# Tuning a minibinder against a GntR-type protein

The target was an HTH gntR-type domain-containing protein, and the binder was an 86-residue miniprotein.

Target sequence: MLIEIDFNSDEAIYIQLRNQIILGIATSMFQEGDSLPSVRQLAETIGVNMHTVNKAYAVLKQEGFISLDKRRGAVICVDIDKIKALEEMREQLRLVLAKGCCKNITREEVHVLVDDIFDTYSVILRKADTERFY

Starting design: MEVKEISAAEKRELNKKKQRLRLIIGENFMISKRYISDGLWLFVIYDENAGDGDDEDAKFRYYEVSNASEEEAEKLKEAIKKELSQ

Predicted starting complex, target first:
Amino acid sequence: MLIEIDFNSDEAIYIQLRNQIILGIATSMFQEGDSLPSVRQLAETIGVNMHTVNKAYAVLKQEGFISLDKRRGAVICVDIDKIKALEEMREQLRLVLAKGCCKNITREEVHVLVDDIFDTYSVILRKADTERFY
Amino acid sequence: MEVKEISAAEKRELNKKKQRLRLIIGENFMISKRYISDGLWLFVIYDENAGDGDDEDAKFRYYEVSNASEEEAEKLKEAIKKELSQ
Repeated sequence: MLIEIDFNSDEAIYIQLRNQIILGIATSMFQEGDSLPSVRQLAETIGVNMHTVNKAYAVLKQEGFISLDKRRGAVICVDIDKIKALEEMREQLRLVLAKGCCKNITREEVHVLVDDIFDTYSVILRKADTERFY
Repeated sequence: MEVKEISAAEKRELNKKKQRLRLIIGENFMISKRYISDGLWLFVIYDENAGDGDDEDAKFRYYEVSNASEEEAEKLKEAIKKELSQ
């Protein structure tokens, strides 16, 4: 599993960590049931305070990507609530697409972007989903 | 390329510089490779199997890697990953 952190970015470190873990799940670099490092271990390894890692894990739990396991700590556990997930996605897309429209990005250009992004995920998800279709 | 083991205090001093970092998370280990400056890298290695159990500090090793290109540092990271994955 590969995670990249840019300390020179304007994006907060806990958001970068949260995003990298979500991308790892989407690309199957993190599997359901995998244990994440302890807050202390991760903070020491990447050189940030424990509060930063705690905040990233708290947001991931709140968003339904990890759970606390009494014996294993933070564990990859995706809470699949499709209705809620679609509603949240619609709200985020509303502003993203409005900005795109203001800058003359066409519907067709948006569809190409979406297809390109899903092709990254669907290669790995298709491997996991093959057993469901056969 | 030169690899020098350093103390936790020396590691903290290097961490004060703004840089970018690549982190590998394995089952029983972590490897971070941090760019410091031209030719200079900080490696932090966590190995759950190091030492005799309960001393978490003994599970961390810190290395300053000097006179190394990005390609050389990446090869070193992959060599360490291979060794820790056994």

In the starting model, the binder's second strand ran alongside the target's N-terminal strand. Binder residues Leu21, Leu23 and Ile25 made backbone hydrogen bonds with target residues Ile5, Ile3 and Met1, respectively. Next door, the binder's sheet covered the target helix running from Gln41 to Ile46, using Met30, Ser32, Arg34, Val44, Tyr46, Phe60 and Tyr62. Around the edges, the binder's Lys11, Arg22 and Asp57 formed salt bridges with the target's Glu44, Glu4 and Arg40.

Every structure and binding outcome here was computed, and none was measured. Each variant was compared with the parent sequence, meaning the best design up to that point.

## 1. E78Q

Glu78, in the binder's second helix, had no lasting contact with the target. Following E78Q, predicted binding was essentially unaltered. The glutamine made no contact either, so this charge seemed to matter little. The parent sequence was kept.

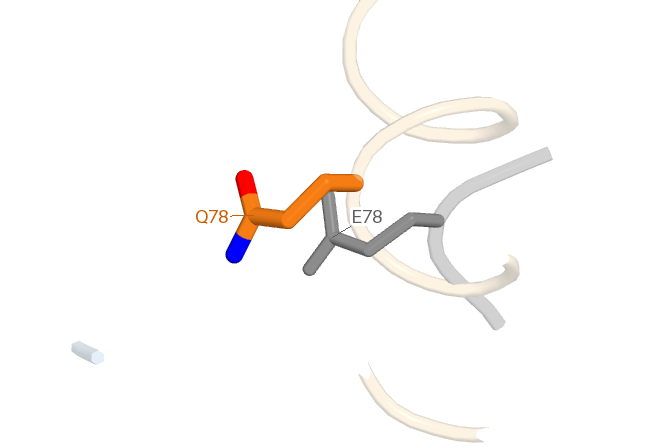
The binder's E78Q mutation, with the old side chain gray and the new one orange; target residues, blue in these close-ups, are too distant to appear. Dashes in these pictures mark polar contacts in a single prediction; the description keeps to bonds found in a majority of the models.

## 2. M30Q and F60L

Met30, on the binder's third strand, nestled among the target's Pro37, Gln41, Leu42 and Thr45. Phe60, on the fifth strand, lay against the target's Gln41 and Glu44. With M30Q and F60L, the predicted affinity fell.

Gln30 hydrogen-bonded to the target's Gln41 and Thr45 but lost Leu42, while Leu60 reached only Glu44. The new polar bonds may have been poor compensation for lost hydrophobic packing, though either mutation could have been responsible. Both were dropped.

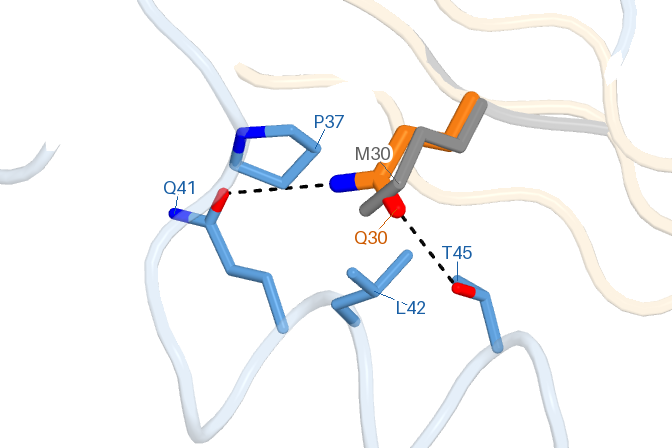
M30Q with the target's Pro37, Gln41, Leu42 and Thr45.

## 3. I25R and F60W

The binder's Ile25 paired with the target's Met1 backbone and rested against Pro37, while Phe60 covered Gln41 and Glu44. With I25R and F60W, the binder was predicted to hold the target far less firmly.

The complex could not be modelled reliably. A charge in a hydrophobic spot or an oversized ring against the helix could each explain the loss, and neither was kept.

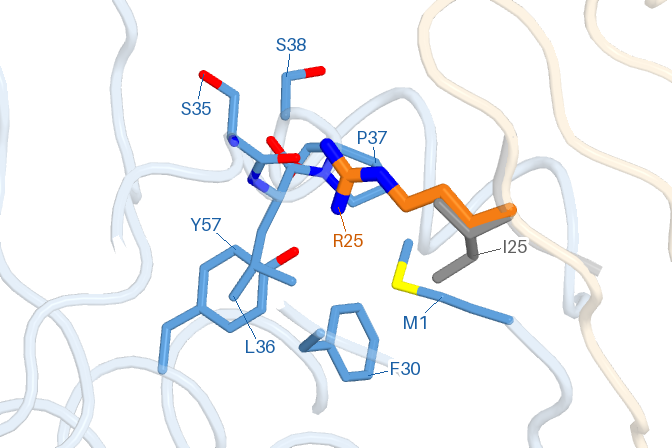
I25R laid onto the earlier design's pose, near target residues including Met1, Leu36, Pro37 and Tyr57.

## 4. L21F

The binder's Leu21 paired with the target's Ile5 backbone and tucked its side chain among Ile5, Phe7 and Ile46. Following L21F, the binder was expected to bind less tightly.

Phe21 kept the same partners, so the contacts alone did not explain the drop. Perhaps a rigid ring fitted this space less comfortably than an aliphatic chain. Leucine stayed.

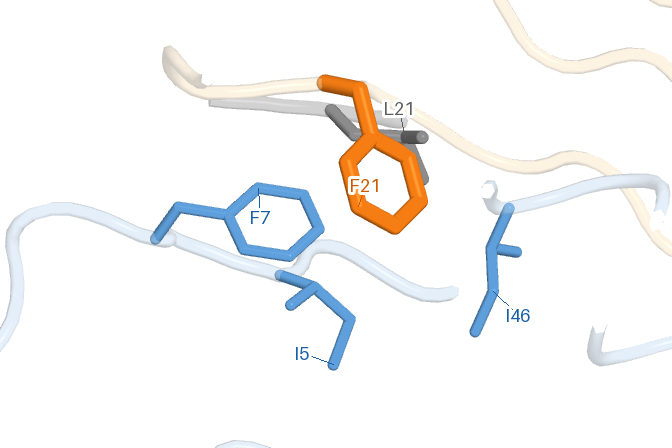
L21F among the target's Ile5, Phe7 and Ile46.

## 5. S32P

Ser32, on the binder's third strand, touched the target's Thr45 and hydrogen-bonded to its backbone. The S32P variant probably bound much less strongly, going by the prediction.

No dependable binding pose emerged. Proline lacks a backbone NH and fits poorly within a strand, so it may have distorted the sheet facing the target helix. It was discarded.

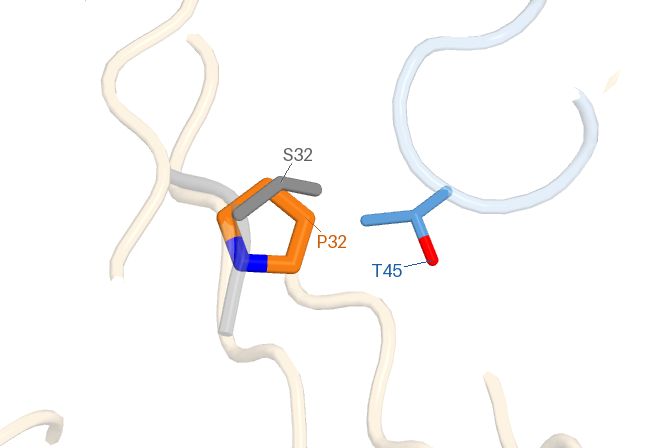
S32P beside the target's Thr45.

## 6. K18F and F60I

Lys18, in a binder loop, only grazed the target's Phe7 and Asn8, while Phe60 sat against Gln41 and Glu44. The thing to know about K18F with F60I is that the pair greatly weakened the predicted interaction.

The binder's placement became uncertain. Isoleucine may have covered the helix less well than a flat ring, but the new loop phenylalanine could also have been the cause. The parent sequence remained.

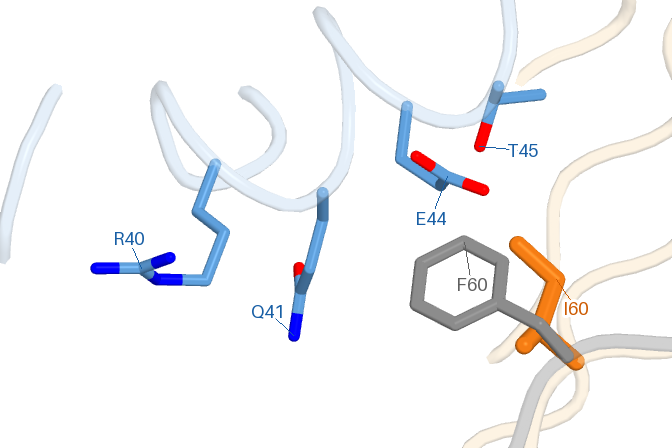
F60I with the target's Arg40, Gln41, Glu44 and Thr45.

## 7. M30V and F60V

The binder's Met30 reached the target's Pro37, Gln41, Leu42 and Thr45, and Phe60 met Gln41 and Glu44. Following M30V and F60V, computed binding was reduced.

There was no trustworthy pose to inspect. Valine suits a strand but is short, and two smaller side chains plausibly left gaps against the helix. Neither was adopted.

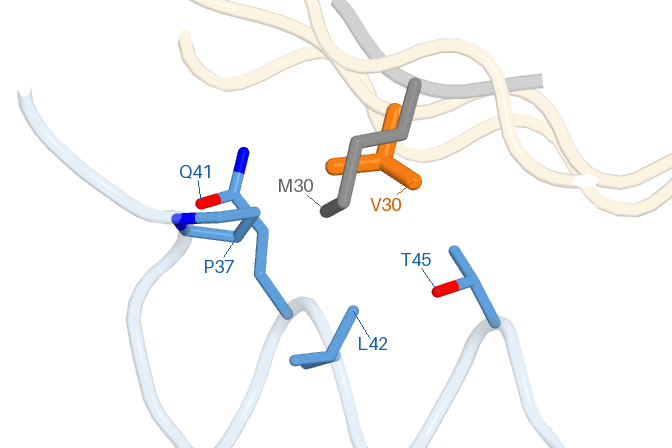
M30V facing the target's Pro37, Gln41, Leu42 and Thr45.

## 8. I24W and Y46I

The binder's Ile24 brushed the target's Met1 and Leu2. Tyr46, on the binder's fourth strand, leaned against the target's Gln41 and hydrogen-bonded to it. With I24W and Y46I, the modelled affinity fell.

The predicted arrangement was again unreliable. Isoleucine could not supply tyrosine's side-chain hydrogen bond, which may have mattered, though the bulky tryptophan was not ruled out. Both were set aside.

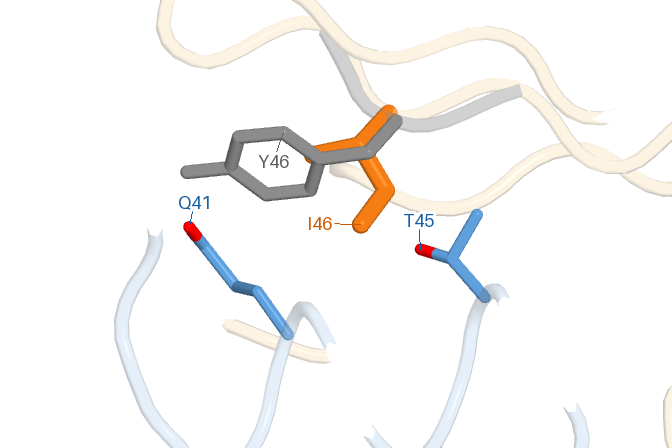
Y46I near the target's Gln41 and Thr45.

## 9. S32A and E78Q

The binder's Ser32 touched the target's Thr45 and bonded to its backbone, while Glu78 lay away from the interface. With S32A and E78Q, the binder was predicted to hold the target more firmly.

Ala32 still touched Thr45, without the hydrogen bond, and Gln78 remained out of contact. The salt bridge from binder Asp57 to target Arg40 also disappeared. Since E78Q alone had changed little, S32A was the likelier cause. A small nonpolar group may have sat more easily against Thr45 than a hydroxyl, which is costly to strip of water. This variant became the parent sequence.

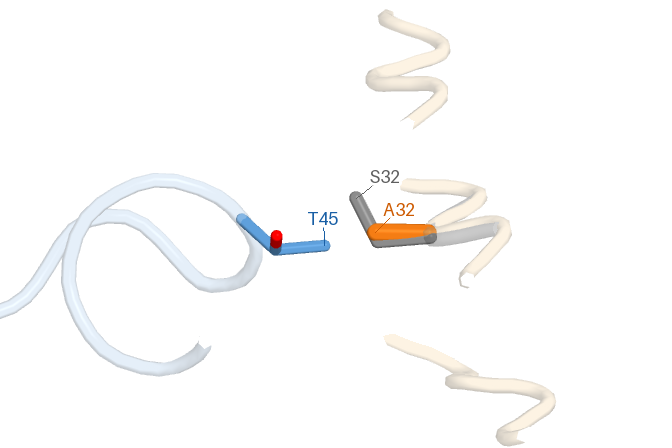
S32A beside the target's Thr45.

## 10. L21I and Y46A

In the new parent sequence, the binder's Leu21 paired with the target's Ile5 and touched Phe7 and Ile46. The binder's Tyr46 still engaged Gln41. Following L21I and Y46A, the binder was expected to bind less tightly.

Ile21 preserved leucine's contacts, but Ala46 lost Gln41 and only skimmed Thr45. The binder's Asp57 regained its salt bridge, while its Gln19 lost a backbone bond to the target's Phe7. Removing the tyrosine looked the likelier problem, and the pair was dropped.

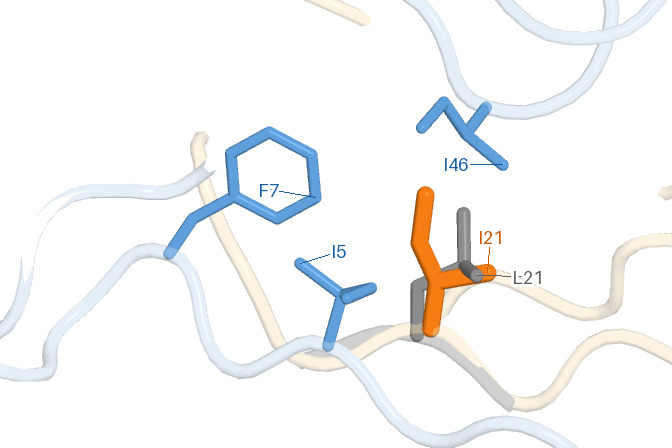
L21I with the target's Ile5, Phe7 and Ile46.

## 11. L21I and Y62R

Here the binder's Leu21, next to the target's Ile5, Phe7 and Ile46, was changed together with fifth-strand Tyr62, which hydrogen-bonded to the target's Glu44. The L21I and Y62R variant probably bound about as strongly as the parent sequence, according to the model.

Ile21 sat in the same hydrophobic cluster and Arg62 formed a salt bridge with Glu44, although the binder's Phe60 slipped off Gln41. One polar partner for Glu44 apparently stood in for another. The tolerance of Ile21 here also pointed to Y46A as the previous variant's weakness. The parent sequence was unchanged.

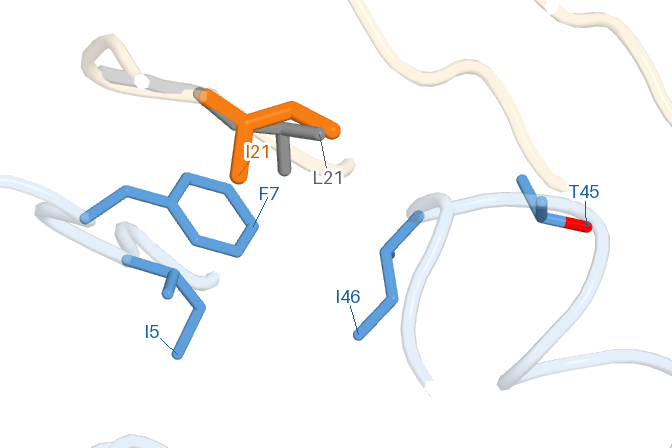
L21I amid the target's Ile5, Phe7, Thr45 and Ile46.

## 12. S37A

Ser37, on the binder's third strand, did not consistently touch the target. The thing to know about S37A is that it left the predicted interaction much as it was. Ala37 was equally uninvolved, presumably too distant to matter, and serine was retained.

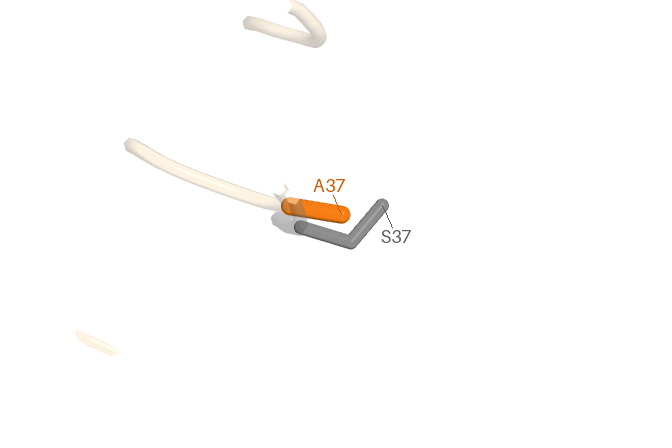
S37A, with no target residue near enough to draw.

## 13. L23R and I25Y

The binder's Leu23 paired with the target's Ile3 backbone and nestled against Ile3 and Ile46. Ile25 paired with Met1 and touched Pro37. Following L23R and I25Y, predicted binding was sharply reduced.

No convincing complex was found. Burying arginine between isoleucines would be costly, and tyrosine may have crowded Pro37, but their effects could not be separated. Both were rejected.

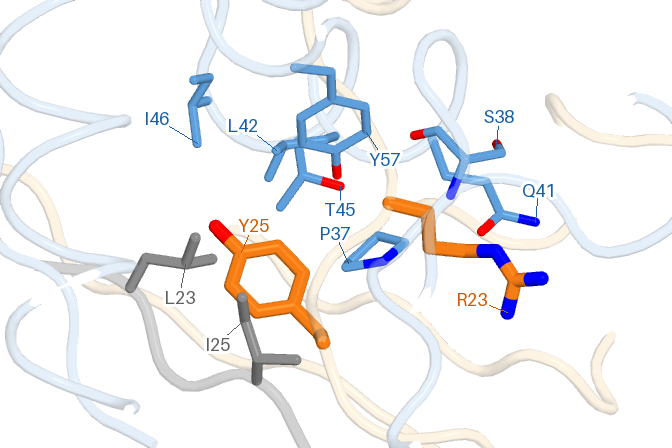
L23R and I25Y laid onto the earlier design's pose, near target residues including Pro37, Leu42, Thr45 and Ile46.

## 14. R20V and L23M

On the binder's second strand, Arg20 lightly touched the target's Ile5 and Asp6, while Leu23 lay against Ile3 and Ile46. With R20V and L23M, the computed affinity stayed about where it was.

Val20 settled against the target's Glu4 and Asp6. Met23 kept leucine's contacts and also reached Leu42 and Thr45. Position 23 seemed to accept another flexible hydrophobic residue, but the added contacts brought no clear gain, so the parent sequence stayed.

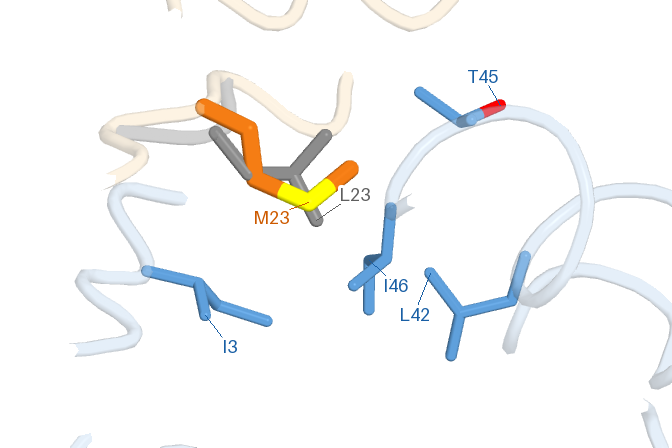
L23M with the target's Ile3, Leu42, Thr45 and Ile46.

## 15. K77L

Lys77, in the binder's second helix, had only a glancing contact with the target's Leu2. With K77L, the binder was predicted to hold the target more firmly.

Leu77 itself made no persistent contact, but the binder's Arg22 now rested against Leu2. Removing the lysine may have let that neighborhood settle, although the contacts offered no firm explanation. K77L was carried forward.

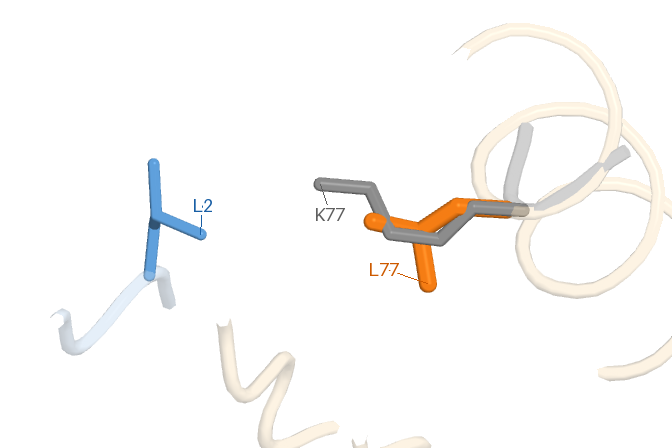
K77L near the target's Leu2.

## 16. I24V

The binder's Ile24 sat in the pairing strand but only brushed the target's Met1 and Leu2. Following I24V, the binder was expected to bind about as tightly as the parent sequence. Val24 made the same faint contacts, suggesting that the missing methyl group had contributed little. Isoleucine was kept.

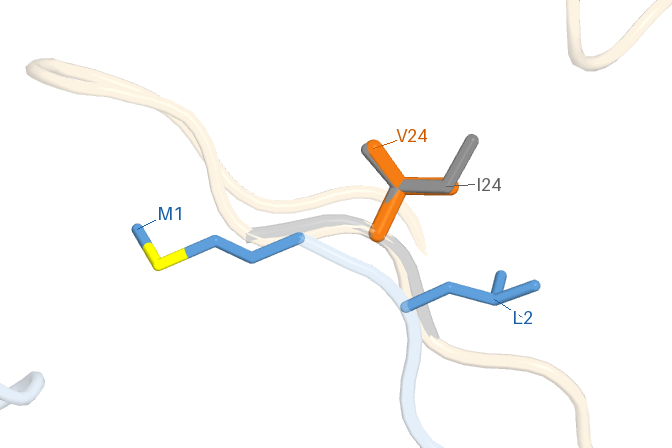
I24V beside the target's Met1 and Leu2.

## 17. R34I and L77Q

Arg34, on the binder's third strand, lay against the target's Phe7 and hydrogen-bonded to the backbone of Ile46. The binder's Leu77 had no regular partner on the target. The R34I and L77Q variant probably bound more strongly, by the computed comparison.

Ile34 only grazed the target's Thr45, and Gln77 stayed out of contact. Elsewhere, the binder's Asn15 and Lys18 both gained hydrogen bonds to the target's Gly47 backbone, with Lys18 giving up a bond to Asn8. Removing the long arginine may have made room for them at the end of the target helix, though neither mutation was tested alone. Both entered the parent sequence.

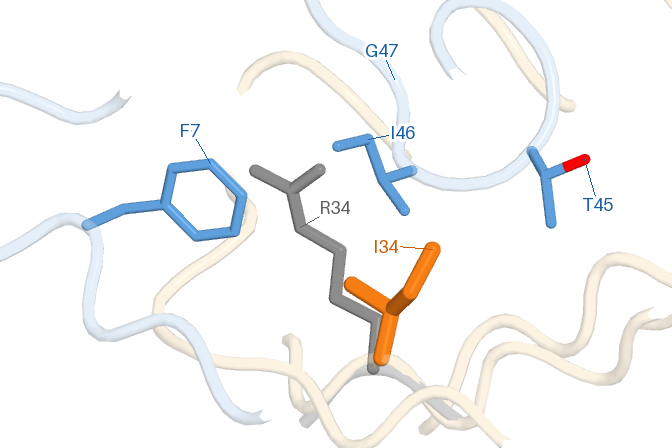
R34I with the target's Phe7, Thr45, Ile46 and Gly47.

## 18. K11R and D57E

Lys11, in the binder's first helix, formed a salt bridge with the target's Glu44 and bonded to its backbone. The binder's loop residue Asp57 no longer had a stable partner. The thing to know about K11R with D57E is that the predicted interaction hardly moved.

Arg11 kept lysine's contacts and added a bond to the target's Thr45 backbone, while Glu57 stayed unengaged. Either positive side chain appeared to serve, and the parent sequence was retained.

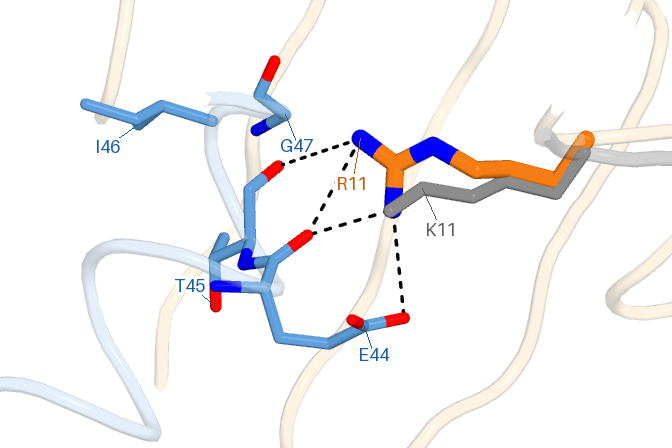
K11R with the target's Glu44, Thr45, Ile46 and Gly47.

## 19. L23P and F60R

The binder's Leu23 paired with the target's Ile3 and touched Ile46, while Phe60 covered Gln41 and Glu44. Following L23P and F60R, predicted binding was greatly reduced.

The binder could not be placed with any certainty. Proline would be expected to interrupt the strand pairing, and arginine removed an aromatic surface, so either could have done the damage. Neither was kept.

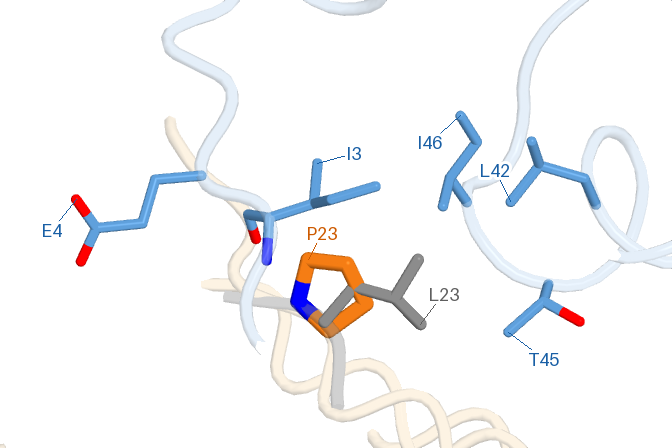
L23P laid onto the earlier design's pose, with the target's Ile3, Glu4, Leu42, Thr45 and Ile46.

## What this target wants from a binder

The best design was variant 17, which differed from the start by S32A, R34I, K77Q and E78Q. Its interface was modelled with confidence, and its predicted binding was far better than the starting design's.

Final sequence: MEVKEISAAEKRELNKKKQRLRLIIGENFMIAKIYISDGLWLFVIYDENAGDGDDEDAKFRYYEVSNASEEEAEKLQQAIKKELSQ

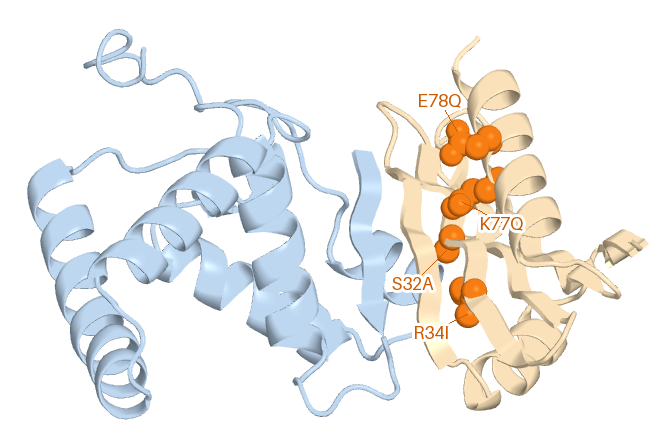
The final complex, with the target pale blue, the binder pale orange and side chains that differ from the start as orange spheres.

The predictions favored an unbroken binder strand paired with the target's N-terminus, running through positions 19, 21, 23 and 25 in the final design. Aliphatic side chains suited the last three, facing the target's Ile3, Ile5, Phe7, Pro37 and Ile46. Isoleucine at 21 and methionine at 23 were tolerated in combinations, whereas phenylalanine at 21 was disfavored.

Against the target helix, they favored methionine at binder position 30, a small alanine at 32, and aromatic Tyr46 and Phe60 over the target's Gln41. Every variant replacing Met30, Tyr46 or Phe60 fared worse, although each carried a second mutation. The target's Glu44 was well served by a positive residue at binder position 11 and a polar partner at 62. The best model also had the binder's Asn15 and Lys18 bonding to the target's Gly47, with isoleucine in place of arginine at 34.

The predictions argued against proline in the contacting strands, arginine at hydrophobic positions, and trimming the large side chains that covered the helix. Extra contacts were no guarantee of progress: every predicted gain came in a variant whose mutated residues ended up touching the target less than before.